# Mutating a nanobody against a phage tail protein

The target was a phage tail protein from Enterobacterales, possibly a single domain of it: MNYKTTCGPYTIDLSSADGWARINGVKPETQKITPIGTGGSTNREPDNVKMEWMVDTDQPGRWVGLEYIKRNGKAILNAQWLQASMNAPRQYATYDCVKVK

The starting binder was a 118-residue nanobody: EVQLVESGGGLVQPGGSLTLSCAASGSTFSDLLMAWYRQAPGKKRELVAGILYAGVTKYMDSVKGRFTISRDNAKNSVYLQMNSLRAEDTAVYYCAAQERGYPNPQYWGQGTLVTVSS

The site lay across the target's strands and nearby loops, where hydrophobic Met54, Trp63 and Leu82 sat among acidic Glu29, Glu52, Asp56 and Glu67. The binder's CDR2 loop met the target around Glu52, and its CDR3 loop around Gln80. Numbering is sequential along each chain and follows no antibody scheme. All structures and outcomes here were computed rather than measured, and real binding may differ.

Round 1. The variant with proline in place of Glu99 and arginine in place of Pro105 looked, in the model, like a far better binder than the starting design, and became the current lead. In CDR3, Pro99 kept the backbone hydrogen bond to target Gln80, while Arg105 only grazed target Arg90. Binder Tyr102 and Trp108 gained packing against target Tyr92 and Met86, respectively, though some other contacts disappeared. The loop may have settled more favorably, but neither mutation could be credited alone.

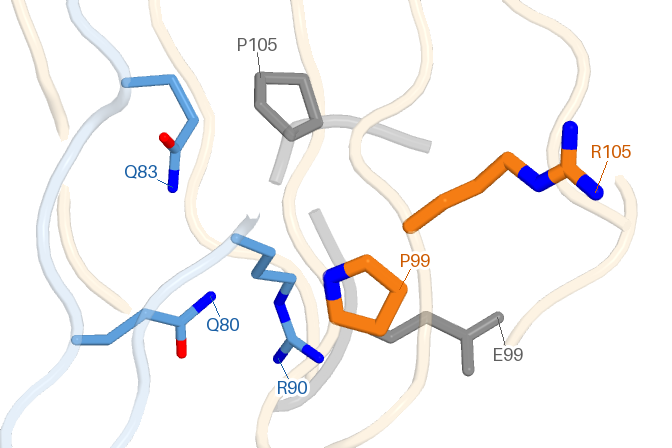
Pro99 and Arg105 near target Gln80, Gln83 and Arg90, with old side chains gray, new ones orange and target residues blue. Dashes in these pictures mark polar contacts in a single prediction; the text counts only contacts that most of the models share.

Round 2. Isoleucine in place of Gly50, tyrosine in place of Val56 and isoleucine in place of Gly101 appeared to leave predicted binding far worse. No reliable pose emerged. Val56 had nestled against target residues including Lys32 and Trp53, and the glycines had lightly touched the target, so the added bulk may not have fitted.

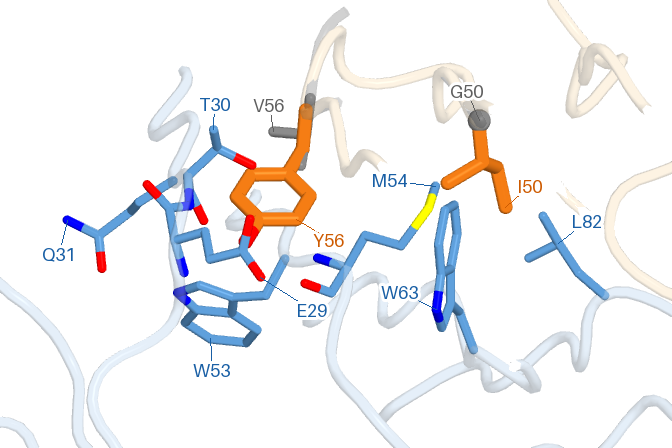
Tyr56 and Ile50 overlaid on the earlier pose, near target Thr30, Trp53, Met54 and Trp63.

Round 3. Phenylalanine in place of Ile51, serine in place of Leu52 and valine in place of Gln106 were predicted to impair binding severely. The model could not place this variant with confidence. Of the replaced residues, only Leu52 had made substantial contact, against target Glu52 and Gly65, so losing its packing was a plausible cause.

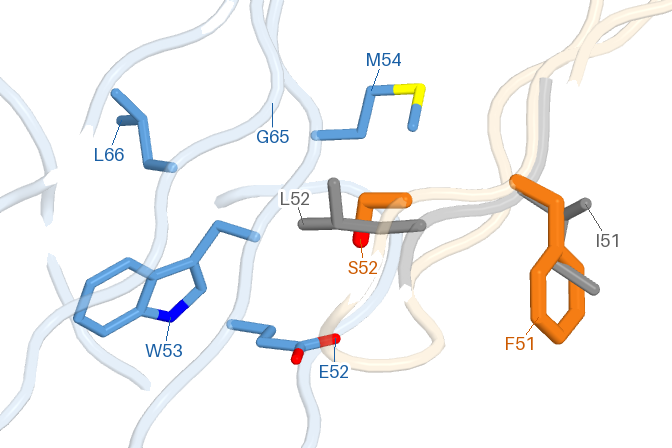
Ser52 and Phe51 overlaid on the earlier pose, near target Glu52, Met54 and Gly65.

Round 4. For alanine in place of Val56, the prediction was enhanced binding, and the mutation was carried forward. Alanine gave up much of valine's packing but stayed against target Glu52 and Trp53. New backbone hydrogen bonds linked binder Gly55 and Ala56 to target Glu52, and binder Tyr59 to target Glu29. The smaller side chain probably let the CDR2 backbone approach more closely.

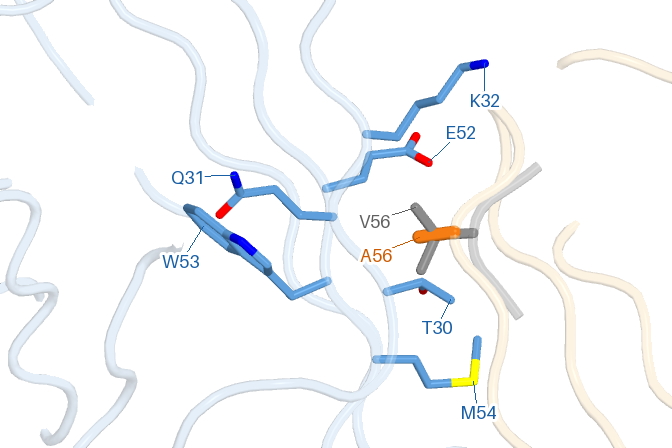
Alanine in place of Val56, near target Lys32, Glu52 and Trp53.

Round 5. Given threonine in place of Tyr53 and serine in place of Gln106, the model expected essentially unaltered binding, so neither was kept. Position 53 exchanged contacts with target Glu67 and Gln80 for hydrogen bonds to target Lys50 and Glu52. Position 106 traded packing against target Arg90 for a hydrogen bond to target Gln83. Gains and losses may have cancelled.

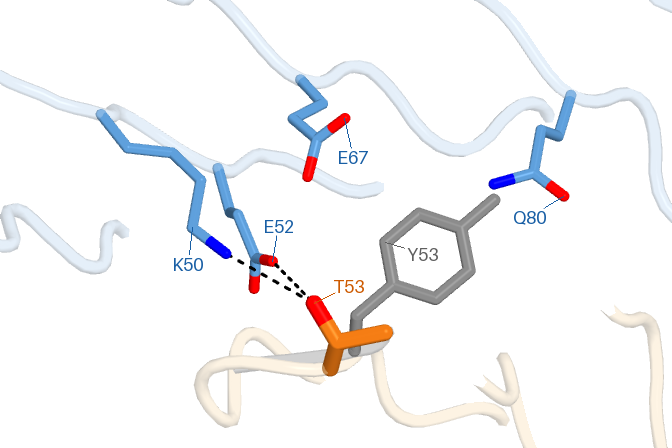
Threonine in place of Tyr53, near target Lys50, Glu52, Glu67 and Gln80.

Round 6. The variant with histidine in place of Thr57, tyrosine in place of Lys58 and tyrosine in place of Gly101 was modelled as a far worse binder than the current lead. His57 kept the backbone bond to target Thr30. Tyr58 still lay against target Met54 and Trp63 but, being uncharged, lost lysine's salt bridges to target Glu29 and Asp56. Position 101 lost its backbone bond to target Gln80. Either loss could have contributed.

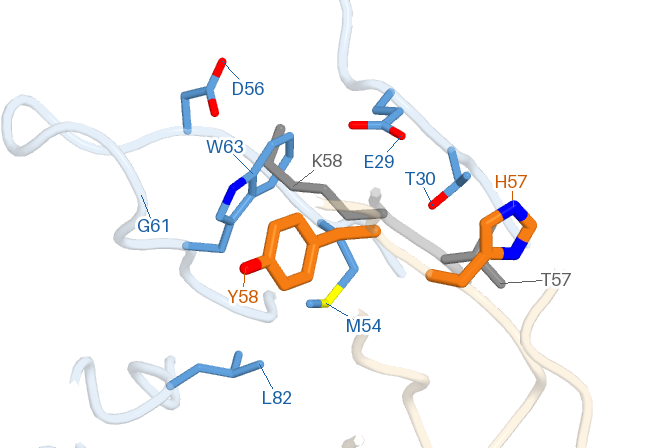
Tyr58 and His57 near target Glu29, Thr30, Asp56 and Trp63.

Round 7. In this model, alanine in place of Gly55, tryptophan in place of Tyr59 and leucine in place of Gly101 appeared to leave the nanobody worse at binding. These positions lost their backbone hydrogen bonds to target Glu52, Glu29 and Gln80, respectively, and binder Asp61 came near the like-charged target Glu29. New contacts, including Trp59 against target Thr30, apparently did not compensate.

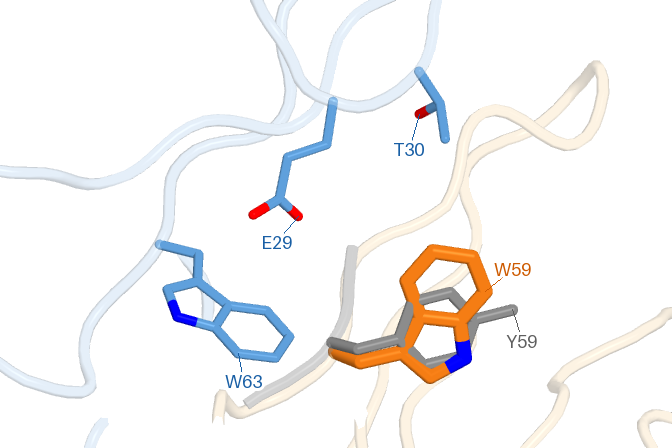
Tryptophan in place of Tyr59, near target Glu29, Thr30 and Trp63.

Round 8. Lysine in place of Leu52 and phenylalanine in place of Tyr53 greatly impaired predicted binding. With no dependable pose, the only clues were the old contacts. Lysine would put a charge where leucine had rested against target Glu52, Met54 and Gly65, and phenylalanine lacks the hydroxyl that had bonded to target Gln80.

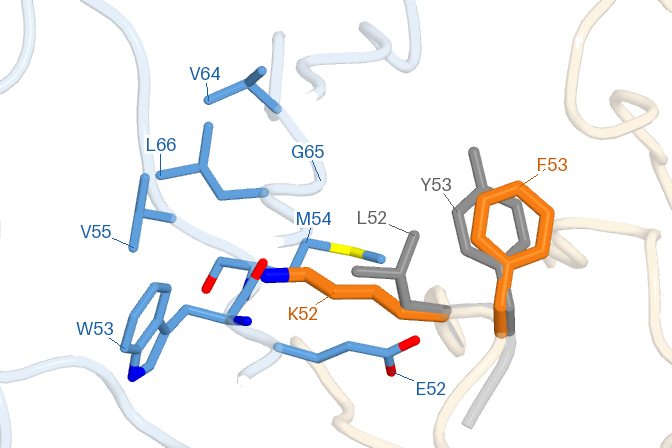
Lys52 and Phe53 overlaid on the earlier pose, near target Glu52, Met54 and Gly65.

Round 9. For aspartate in place of Pro103, the prediction was little change in binding, and proline stayed. It had lain against target Arg90, Gln91 and Tyr92, whereas aspartate only brushed that arginine and formed no salt bridge. This CDR3 packing therefore seemed dispensable.

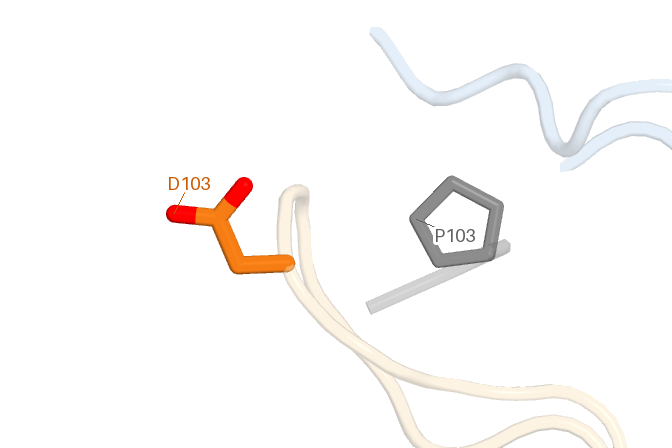
Aspartate in place of Pro103, with the old binder overlaid on the new pose.

Round 10. Given aspartate in place of Lys58, the model expected sharply diminished binding and found no convincing pose. Lysine had suited this spot, with its hydrocarbon stem along target Met54 and Trp63 and its positive tip paired with target Glu29 and Asp56. Short, negative aspartate probably sacrificed the packing and turned attraction into repulsion.

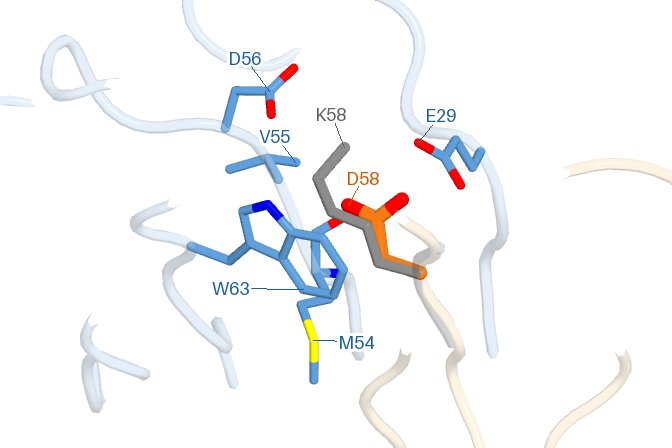
Asp58 overlaid on the earlier pose, near target Glu29, Met54, Asp56 and Trp63.

Round 11. The variant with lysine in place of Leu52, valine in place of Ala56 and arginine in place of Tyr59 looked far worse than the current lead in predicted binding. Its placement was uncertain. Valine reversed the favorable mutation of round 4, and arginine may have disturbed the backbone bond to target Glu29. Burying Lys52 was again a suspect, though it was not tested alone.

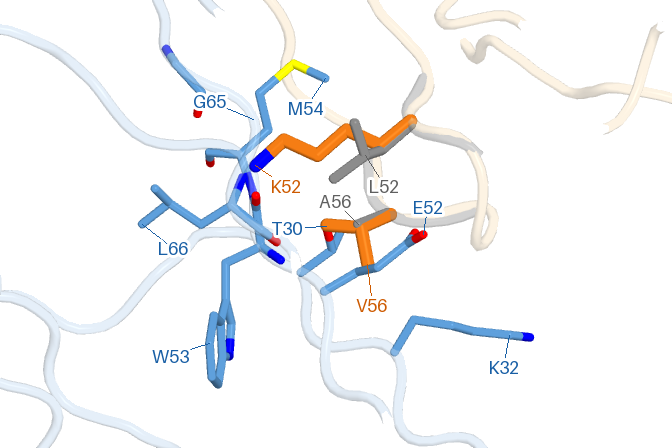
Lys52 and Val56 overlaid on the earlier pose, near target Lys32, Glu52 and Met54.

Round 12. Isoleucine in place of Gly50 and asparagine in place of Arg100 appeared to leave computed binding far worse. The model gave no trustworthy complex. Arg100 had formed a salt bridge with target Glu67, despite lying near the positive target Lys50, and neutral asparagine could not replace it. Isoleucine may also have crowded target Met54, Trp63 and Leu82.

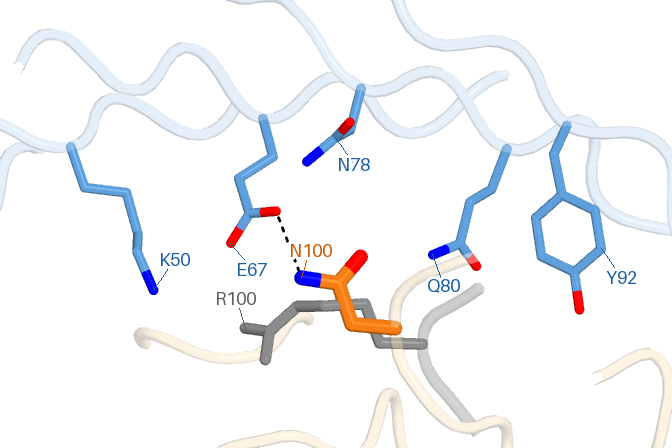
Asparagine in place of Arg100, near target Lys50, Glu67 and Gln80.

Round 13. Glycine in place of Ala56, proline in place of Thr57 and phenylalanine in place of Tyr59 were expected to impair binding greatly. Pro57 retained the backbone bond to target Thr30, but Gly56 lost alanine's packing and its bond to target Glu52, and Phe59 lost the bond to target Glu29. Flexible glycine beside rigid proline may have reshaped CDR2.

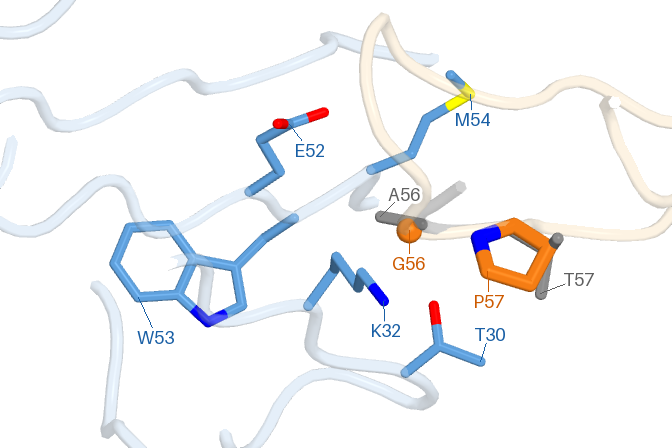
Gly56 and Pro57 near target Thr30, Glu52 and Trp53.

Round 14. For glutamine in place of Pro99, the prediction was no appreciable effect on binding, so the current lead stood. Either residue hydrogen-bonded to target Gln80 through its backbone. This suggested that the gain in round 1 did not depend on proline's ring.

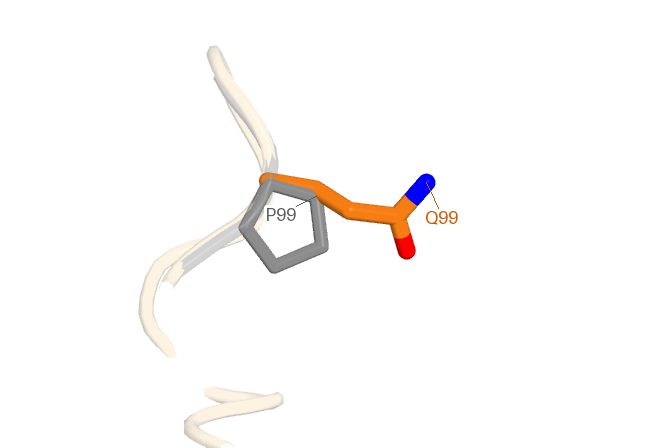
Glutamine in place of the binder's Pro99.

Round 15. Given methionine in place of Leu52, leucine in place of Gln98 and glycine in place of Asn104, the model expected improved binding, and all three were kept. Flexible Met52 preserved leucine's contacts and also reached target Leu66. Leu98 traded side-chain hydrogen bonds for packing against target Gln80 and Leu82 and a backbone bond to that glutamine. Binder Pro99, Gly101 and Gly104 gained backbone bonds to target Arg90. The benefit could have come from either loop or both.

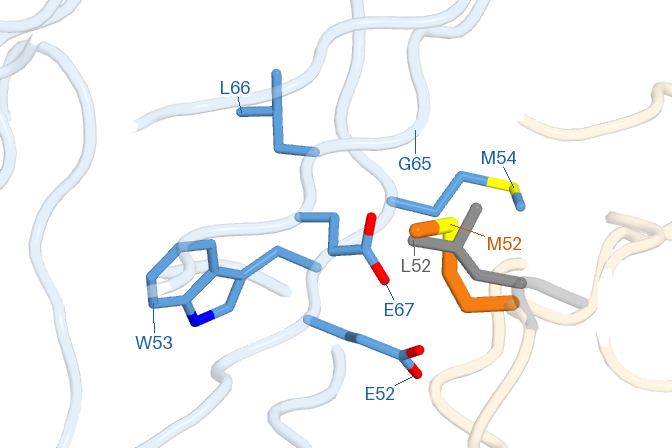
Methionine in place of Leu52, near target Glu52, Met54, Gly65 and Leu66.

Round 16. The variant with phenylalanine in place of Met52, glutamine in place of Leu98 and asparagine in place of Gly104 looked, in the model, like a worse binder than the current lead. Phe52 reached further, to target Glu67 and Gln80. However, position 98 lost its packing against target Leu82, and binder Pro99 and Gly101 lost backbone bonds to target Arg90 and Tyr92, respectively. The CDR3 reversions could have been responsible as easily as the aromatic ring.

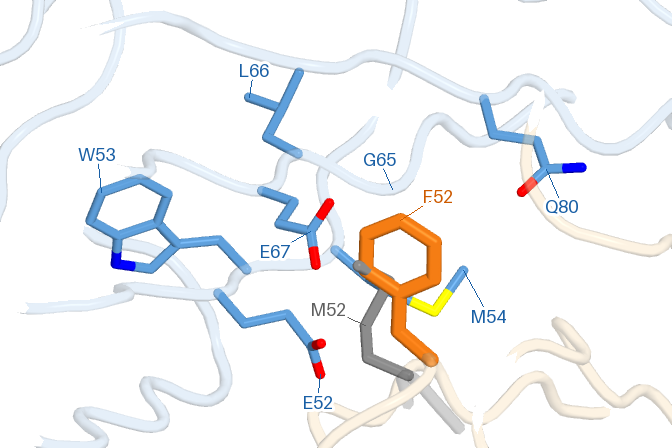
Phenylalanine in place of Met52, near target Met54, Leu66, Glu67 and Gln80.

The best design came from round 15 and was predicted to bind far better than the start: EVQLVESGGGLVQPGGSLTLSCAASGSTFSDLLMAWYRQAPGKKRELVAGIMYAGATKYMDSVKGRFTISRDNAKNSVYLQMNSLRAEDTAVYYCAALPRGYPGRQYWGQGTLVTVSS

It carried Met52, Ala56, Leu98, Pro99, Gly104 and Arg105.

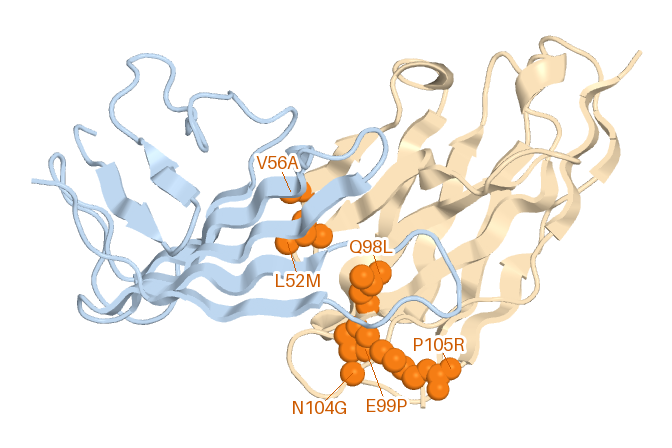
The final complex, with the target pale blue, the binder pale orange and the mutated side chains as orange spheres.

Against this target, the predictions favored a CDR2 with its backbone close to target Glu52 and Thr30. The clearest evidence, from single mutations, supported long, positive lysine at binder position 58 and small alanine at 56. Combined mutations suggested a flexible hydrophobic side chain at 52, leucine at 98 against target Leu82, arginine at 100 facing target Glu67, and a CDR3 backbone able to bond to target Arg90 and Tyr92. Binder framework residues Tyr37, Leu47 and Trp108 also made contact but were never varied, while positions 53, 99, 103 and 106 each tolerated a substitution.

The predictions most clearly disfavored a negative charge at binder position 58. Less certainly, because these mutations came in groups, they disfavored lysine or serine at 52, larger residues in place of Gly50, Gly55 or Gly101, replacement of Tyr59, and a glycine-proline pair at 56 and 57.